# Reshaping a minibinder against a fungal glutamine amidotransferase domain

The target is the type-1 glutamine amidotransferase domain of the multifunctional tryptophan biosynthesis protein from Cryptococcus neoformans var. neoformans serotype D.

Target sequence: FTLLIDNYDSFTWNIYADLASVGGNPYVVRNDKITLKEIEGMFSDGELERIVISPGPGHPRTDSGVSRDVIAWGMGKLPILGVCMGLECIVDLLGGEIAYAGEIKHGKTSLVQHDSIGVFHNLPQFLSSTRYHSLSAQIQSLPSVLQVTSTTKESGVIMGVRHRTYTVEAVQYHPESCMSEGGRGLMANFIQMKGGKWGG

Starting minibinder, 79 residues: QRVKLDEEPLDMMVENGVKIYRDKNGRYWLMLLLPGGDPDDLSDYKFYLYEEGRFIYLTQEEFQRQFSESDFTLYRPRR

Co-folded model of the target and the binder:
Amino acid sequence: FTLLIDNYDSFTWNIYADLASVGGNPYVVRNDKITLKEIEGMFSDGELERIVISPGPGHPRTDSGVSRDVIAWGMGKLPILGVCMGLECIVDLLGGEIAYAGEIKHGKTSLVQHDSIGVFHNLPQFLSSTRYHSLSAQIQSLPSVLQVTSTTKESGVIMGVRHRTYTVEAVQYHPESCMSEGGRGLMANFIQMKGGKWGG
Amino acid sequence: QRVKLDEEPLDMMVENGVKIYRDKNGRYWLMLLLPGGDPDDLSDYKFYLYEEGRFIYLTQEEFQRQFSESDFTLYRPRR
Repeated sequence: FTLLIDNYDSFTWNIYADLASVGGNPYVVRNDKITLKEIEGMFSDGELERIVISPGPGHPRTDSGVSRDVIAWGMGKLPILGVCMGLECIVDLLGGEIAYAGEIKHGKTSLVQHDSIGVFHNLPQFLSSTRYHSLSAQIQSLPSVLQVTSTTKESGVIMGVRHRTYTVEAVQYHPESCMSEGGRGLMANFIQMKGGKWGG
Repeated sequence: QRVKLDEEPLDMMVENGVKIYRDKNGRYWLMLLLPGGDPDDLSDYKFYLYEEGRFIYLTQEEFQRQFSESDFTLYRPRR
């Protein structure tokens, strides 16, 4: 099954419904209602296949509950997808800077260009994509283990990253939004990932 | 952890503000509002049909073609 860690976000159940509609078999748990030890148990029992880290209000360091510990543990073991604050958690955990994006977007869409690989496999270019953020990963401090996978067409703001070795991907925008294109396709690509490392 | 996996997803969705309607055929119709969206504007919603344990994405047009308030009841969580 897919474990969806809810950082108390208004979009969590949109992510759930998309994952369910593409066969991801999702289960939701809030970031303060499960321990890493319990998650380790589900993985050891062979039941846990993938983890999604939801959006959330606040800062990735202080407002993500168990999410950071789960990312640190799960890297190299199973596929992980971060959405919005989930991306910020991944980047911050790996030593990258999360700071003001140079623009504030609250319920606005941007066109996103992408690398057509991984979660973007077979998706159209220039996806209309809903944004609810003022923070982003900073290119100057992006850890070398992360590659940029997508950016806004007009402003070049980082919209996606992928770990070069581990099956860890993230997007800054909200693919689950009704105003976003290709969100179910992105989720379908994610649920096809197996194991914790690219190429096995 | 088994307790979390046994929870009914429709009950959790209603508890989190999702509107769910049940039809006379035992199917569930889900309306997921965009955060900050207008509750009276259907273009601010995403739509799914829940049937036989499956979530089926619907376009707004597909939803509007089949939805009738007189044939539907609001779903209430189990206690």

The site centres on a helical stretch of the target carrying Phe11, Trp13, Asn14, Tyr16, Ala17, Asp18, Ala20 and Ser21. Nearby lie the target's Thr130 and Tyr132, on a strand, and its loop from Pro175 to Met179. The binder meets this surface with its first helix, three strands and two loops.

Every structure here is predicted, and every binding outcome is computed from those structures rather than measured. Each step makes one or two replacements in the baseline, the best design so far.

## Step 1: Lys4 to arginine, Tyr48 to phenylalanine

The binder gets arginine in place of Lys4, a loop residue with no steady contact, and phenylalanine in place of Tyr48. From strand 3, Tyr48 rests on the target's Ala17 and Ser21 and hydrogen-bonds to its Asp18.

In this variant, predicted recognition of the target is far poorer than in the baseline. No reliable pose emerges. Losing the hydroxyl that bonds to the target's Asp18 is a plausible cause, though neither replacement is tested alone.

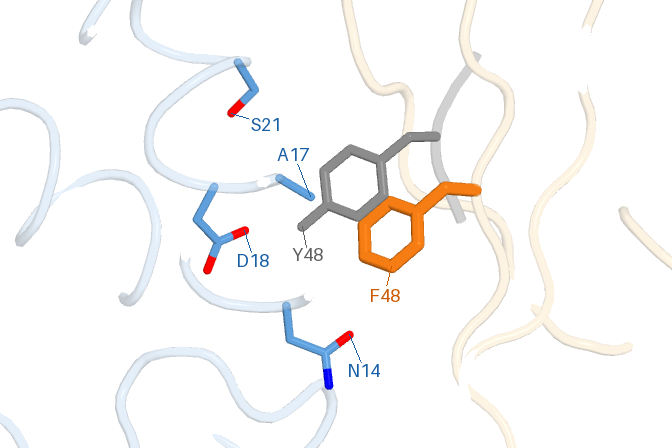
Phenylalanine (orange) in place of binder Tyr48 (gray), with target Asn14, Ala17, Asp18 and Ser21 in blue. Throughout, dashed lines are the polar contacts of just the one model drawn; the discussion ignores those that don't recur across predictions.

## Step 2: Arg2 to lysine, Pro35 to glutamate

Lysine goes in place of the binder's Arg2, which has no lasting contact, and glutamate in place of Pro35. This loop proline touches target Ser10 and Phe11, and its backbone hydrogen-bonds to target Tyr132.

When the pair is introduced, predicted binding is greatly weakened, and the binder cannot be placed with confidence. The loop may need proline's rigid, nonpolar ring.

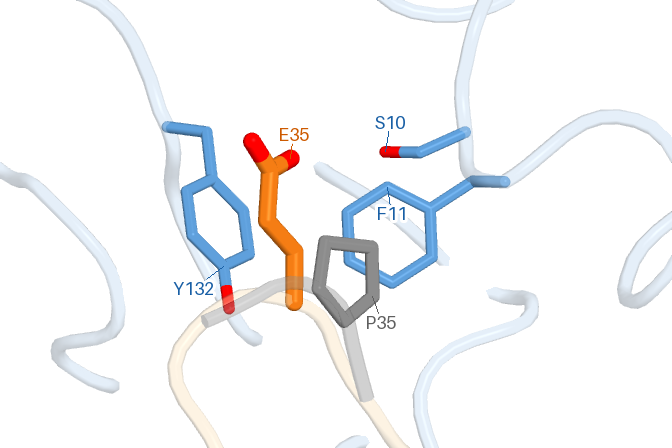
Glutamate in place of binder Pro35, near target Ser10, Phe11 and Tyr132.

## Step 3: Tyr48 to arginine

Arginine in place of the binder's Tyr48 changes the side chain that faces target Ala17, Asp18 and Ser21.

Per the model, binding moves sharply downward, with no convincing pose. Arginine could in principle pair with an aspartate, so the result suggests that tyrosine's shape matters as well as its hydrogen bond.

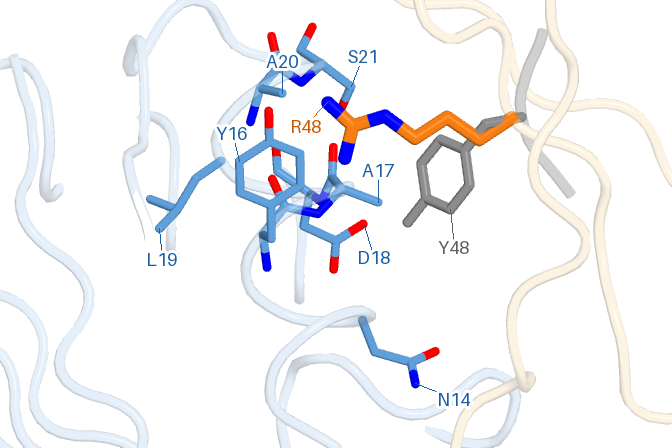
Arginine in place of binder Tyr48, overlaid on the earlier pose beside target Ala17, Asp18 and Ser21.

## Step 4: Pro9 to isoleucine

In helix 1, the binder takes isoleucine in place of Pro9, which lies against target Tyr16.

This replacement strengthens predicted binding and joins the baseline. The pose shifts, and Ile9 meets target Trp13. The backbone of binder Leu33 bonds to target Asn14, while binder Leu34 trades the target's Phe11 and Cys178 for its Ser177 and Met179. A branched hydrocarbon suits a tryptophan ring, but the gain may also come from the wider resettling.

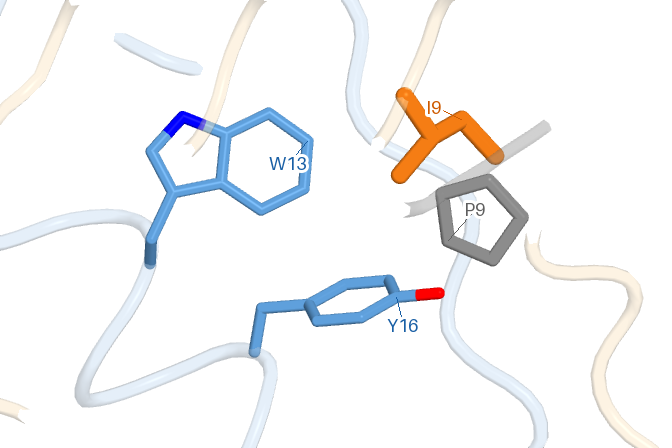
Isoleucine in place of binder Pro9, with target Trp13 and Tyr16.

## Step 5: Ile9 to glutamate, Lys46 to glutamine

Glutamate goes in place of the binder's Ile9, beside target Trp13, and glutamine in place of Lys46. This strand 3 lysine forms a salt bridge with target Asp18, bonds to the backbone of target Glu176 and Cys178, and touches neighbouring Met179.

In this variant, modelled recognition is far poorer. The pose shifts, with Glu9 bonding to target Tyr16 and Gln46 touching only target Ser10. Losing the salt bridge probably hurts, though its cost cannot be separated from that of losing the isoleucine.

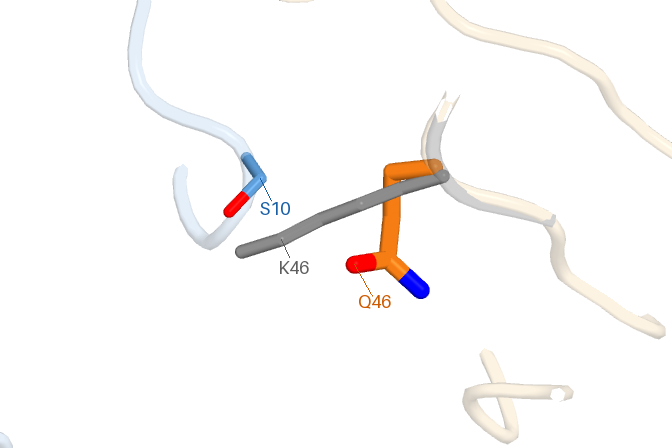
Glutamine in place of binder Lys46, near target Ser10, with the old binder overlaid on the new pose.

## Step 6: Val3 to arginine, Gly36 to valine

The binder's loops receive arginine in place of Val3 and valine in place of Gly36. Val3 grazes the target's Tyr16, Ala20, Asn25 and Pro26, and the glycine's backbone bonds to target Tyr132.

When both are introduced, computed binding is much weaker. Arg3 finds no steady partner. Val36 touches target Gly107 and Tyr132 but lacks the hydrogen bond, and binder Pro35 loses its hold on target Thr130 and Glu176. Added bulk may unseat this loop.

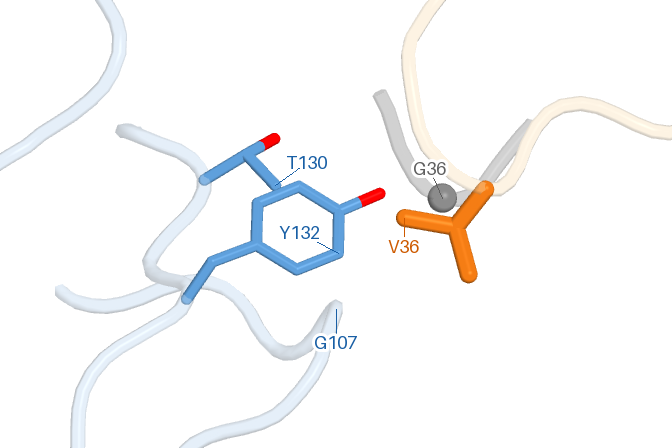
Valine in place of binder Gly36, with target Gly107, Thr130 and Tyr132.

## Step 7: Asn16 to methionine, Tyr48 to lysine

Methionine goes in place of the binder's Asn16, which meets target Trp13 from helix 1, and lysine in place of Tyr48, the partner of target Ala17, Asp18 and Ser21.

Per the model, binding falls steeply, and no trustworthy pose remains. As in step 3, a flexible cation seems a poor substitute for the tyrosine, although the methionine may contribute.

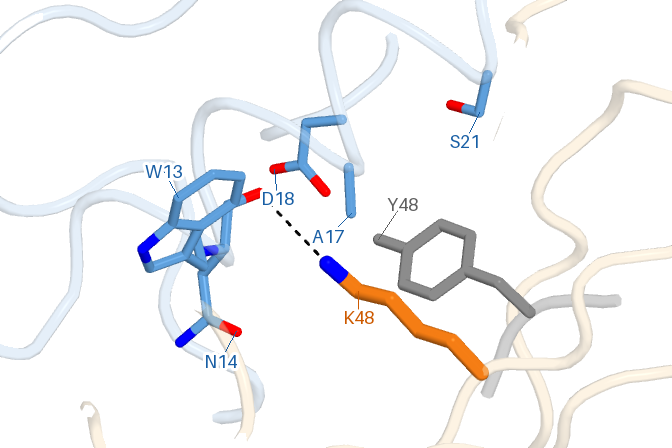
Lysine in place of binder Tyr48, facing target Ala17, Asp18 and Ser21.

## Step 8: Met12 and Pro35 to glutamate

The binder takes glutamate in place of both Met12 and Pro35. Met12, in helix 1, leans on target Trp13, while the proline now touches the target's Phe11, Thr130, Tyr132, Glu176 and Ser177.

The double replacement weakens predicted binding. Glu12 still reaches target Trp13, and Glu35 bonds to target Ser10 and, through its backbone, to Tyr132 instead of Thr130. The new bonds may not repay the cost of putting charges against aromatic rings.

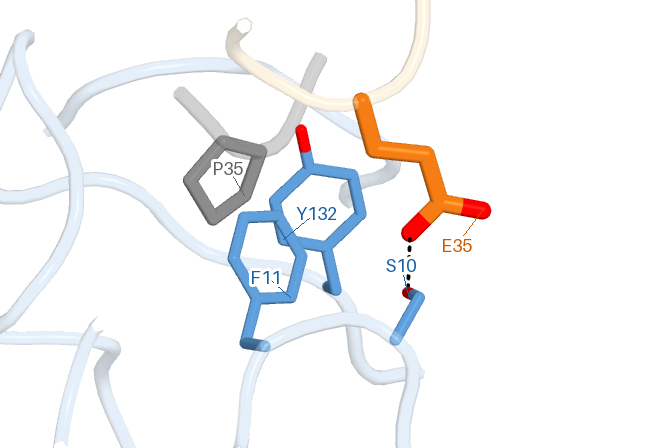
Glutamate in place of binder Pro35, near target Ser10, Phe11 and Tyr132, with the old binder overlaid on the new pose.

## Step 9: Leu32 to glutamine, Pro35 to tyrosine

Glutamine goes in place of the binder's Leu32, which touches target Asn14 from strand 2. Tyrosine goes in place of Pro35, nestled among target residues including Phe11, Thr130 and Tyr132.

In this variant, predicted recognition is far poorer, and the pose is uncertain. Tyrosine may be too large for the proline's space, or glutamine too polar for position 32.

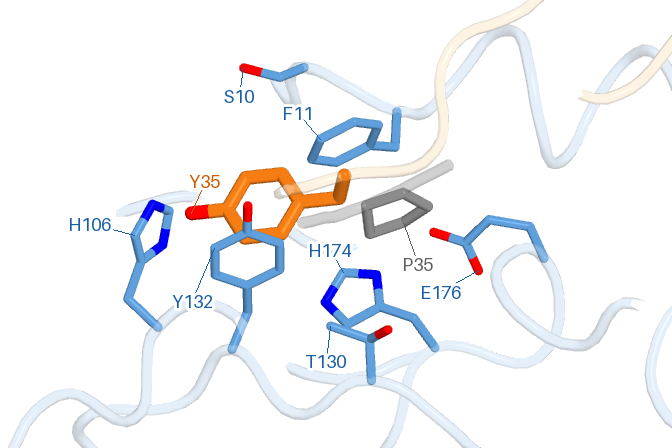
Tyrosine in place of binder Pro35, overlaid on the earlier pose among target Phe11, Thr130, Tyr132 and Glu176.

## Step 10: Met12 to tyrosine, Asn16 to phenylalanine

The binder's helix 1 receives tyrosine in place of Met12 and phenylalanine in place of Asn16. Both old residues lie against target Trp13.

When the two rings are introduced, modelled binding is greatly weakened. Both still touch target Trp13, and Phe16 also reaches target Arg30, so the contacts do not explain the drop.

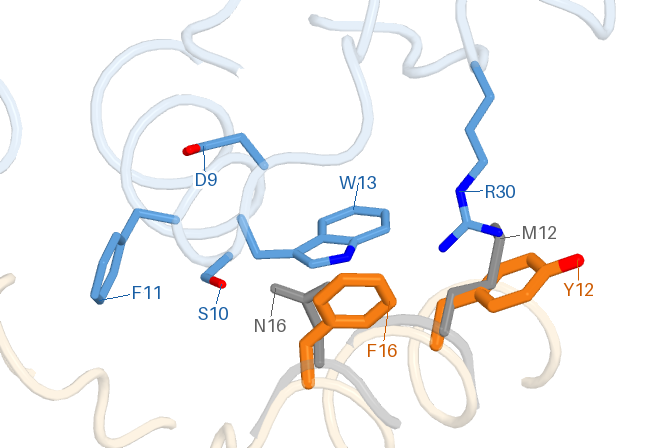
Tyrosine and phenylalanine in place of binder Met12 and Asn16, around target Trp13 and Arg30.

## Step 11: Phe55 to methionine

On strand 4, methionine goes in place of the binder's Phe55, which covers target Tyr16, Ala17, Ala20 and Ser21.

Per the model, binding moves neither up nor down to any real extent, so the baseline keeps phenylalanine. Met55 covers only target Ala20 and Ser21, but binder Val3 and Leu5 settle against target Ala20 and Tyr16, respectively, which may compensate.

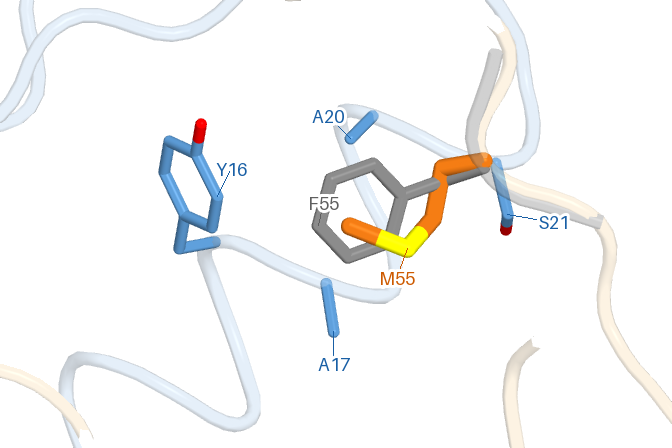
Methionine in place of binder Phe55, with target Tyr16, Ala17, Ala20 and Ser21.

## Step 12: Asn16 to serine, Leu32 to phenylalanine

The binder takes serine in place of Asn16, next to target Trp13, and phenylalanine in place of Leu32, which touches only target Asn14.

The pair strengthens predicted binding, and both are carried forward. Ser16 just brushes target Ser10 and Trp13, whereas Phe32 spans target Trp13, Asn14 and Ala17. Broader coverage of the helix is a plausible reason, though this step does not separate the two replacements.

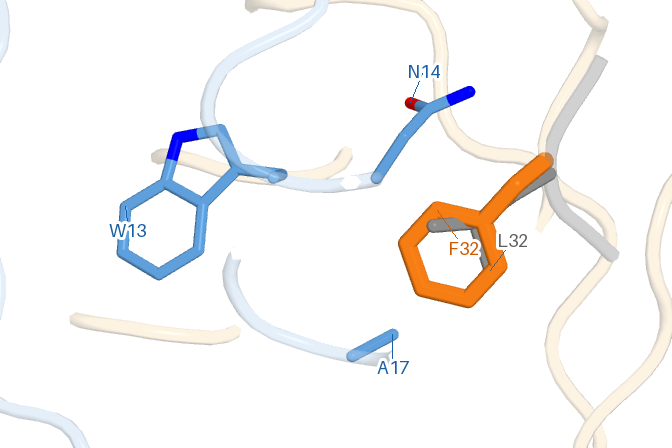
Phenylalanine in place of binder Leu32, with target Trp13, Asn14 and Ala17.

## Step 13: Lys19 to arginine, Phe55 to methionine

Arginine goes in place of the binder's Lys19, a strand 1 residue without steady contact, and methionine in place of Phe55, still over target Tyr16, Ala17, Ala20 and Ser21.

In this variant, computed recognition is improved, and it becomes the baseline. Arg19 has no steady contact either, and Met55 keeps all the old partners except target Tyr16, which binder Leu5 picks up. Binder Leu34 gains target Tyr132 and Cys178. Methionine alone makes little difference in step 11, so the gain may depend on Arg19 or on the changed baseline; the contacts leave this open.

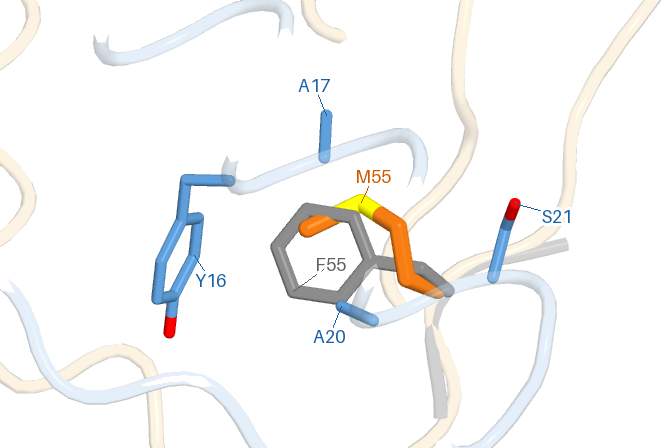
Methionine in place of binder Phe55, beside target Tyr16, Ala17, Ala20 and Ser21.

## Step 14: Phe32 to serine

Serine goes in place of the binder's Phe32, the ring across target Trp13, Asn14 and Ala17.

When it is introduced, predicted binding is much weaker. Ser32 hydrogen-bonds to target Asn14, and binder Ser16 and Leu33 gain bonds too, but the binder's Leu34 and Pro35 lose interactions with target Tyr132. Small polar contacts apparently cannot replace the ring's broad surface.

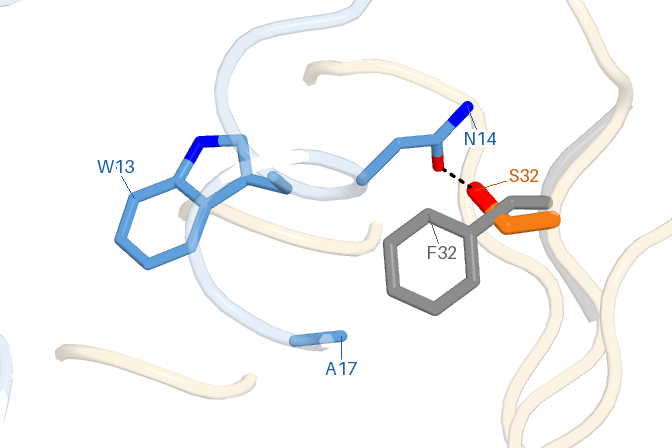
Serine in place of binder Phe32, with target Trp13, Asn14 and Ala17.

## Step 15: Leu5 to phenylalanine, Phe32 to aspartate

The binder gets phenylalanine in place of Leu5, a loop residue on target Tyr16, and aspartate in place of Phe32, over target Trp13, Asn14 and Ala17.

Per the model, binding moves far downward, leaving no dependable pose. Aspartate removes the ring and brings a negative charge toward the helix bearing target Asp18. Both effects are probably costly, while the role of Phe5 is unresolved.

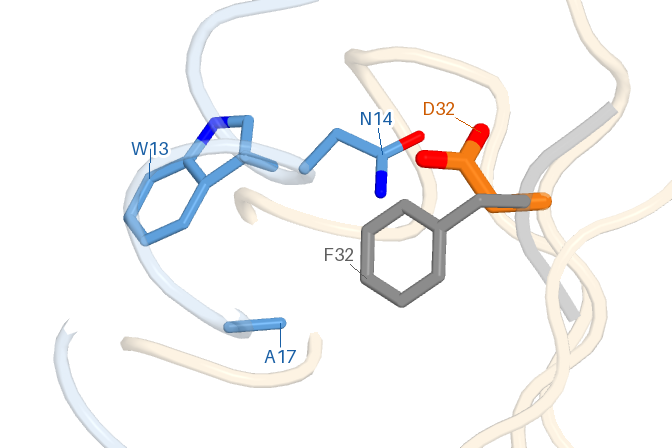
Aspartate in place of binder Phe32, overlaid on the earlier pose beside target Trp13, Asn14 and Ala17.

## Step 16: Arg2 to serine, Leu5 to arginine

Serine goes in place of the binder's Arg2, which skims target Asn25, and arginine in place of Leu5, against target Tyr16.

These replacements weaken modelled binding. The pose shifts, Ser2 has no steady partner, and Arg5 only grazes target Tyr27. Binder Gln1 and Val3 also leave target Gly23 and Ala20, suggesting that the start of the chain supplies useful packing.

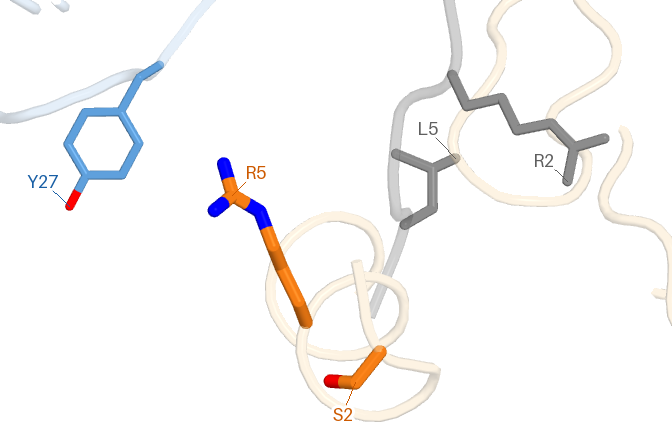
Serine and arginine in place of binder Arg2 and Leu5, with target Tyr27 and the old binder overlaid on the new pose.

## Step 17: Phe32 to leucine

Leucine in place of the binder's Phe32 restores the starting residue where the ring meets target Trp13, Asn14 and Ala17.

In this variant, predicted recognition is poorer than in the baseline. Leu32 touches only target Asn14. Because binder Ser16 stays, this isolates a benefit of phenylalanine, probably its wider reach across the helix.

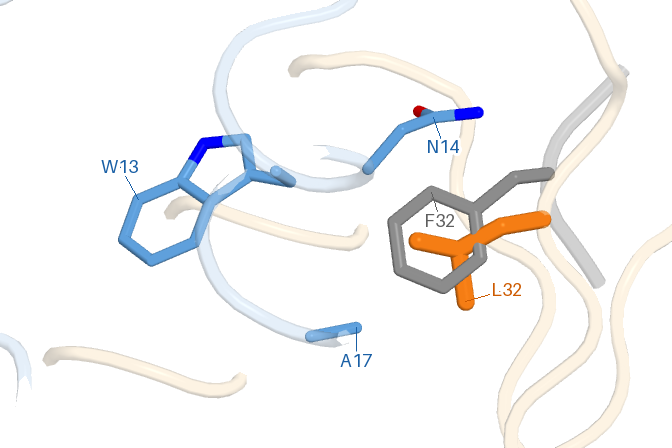
Leucine in place of binder Phe32, with target Trp13, Asn14 and Ala17.

## The resulting design

The best design comes from step 13: QRVKLDEEILDMMVESGVRIYRDKNGRYWLMFLLPGGDPDDLSDYKFYLYEEGRMIYLTQEEFQRQFSESDFTLYRPRR

It carries isoleucine in place of Pro9, serine in place of Asn16, arginine in place of Lys19, phenylalanine in place of Leu32 and methionine in place of Phe55. Its predicted binding is far better than the starting design's, and its interface is modelled with confidence.

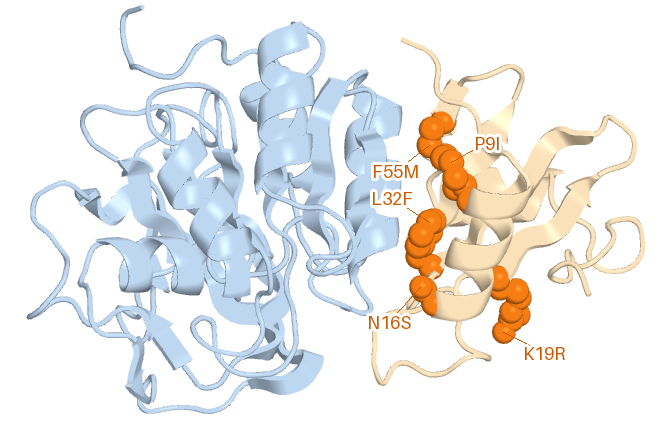
The whole final complex, with the target pale blue, the binder pale orange and the side chains that differ from the start as orange spheres.

## What this target wants from a binder

The predictions favor nonpolar cover for the target's helix. Binder Ile9, Met12 and Met13 gather around target Trp13, and binder Leu5 rests on target Tyr16. At binder position 32, phenylalanine does better than leucine and far better than serine. Position 55, over target Ala20 and Ser21, accepts methionine or phenylalanine.

They also favor keeping two partners for target Asp18: the positive charge of binder Lys46 and the hydroxyl-bearing ring of binder Tyr48. Near target Phe11 and Tyr132, the preferred binder loop retains Leu34 and the compact Pro35 and Gly36.

The clearest things to avoid in the binder are arginine at position 48 and serine at 32. Paired replacements also caution, less firmly, against charges at 5, 9, 12 or 35, bulk at 35 or 36, and aromatic rings at both 12 and 16. Extra hydrogen bonds are a poor guide here, since several variants gain them while losing nonpolar contact and are predicted to bind more weakly.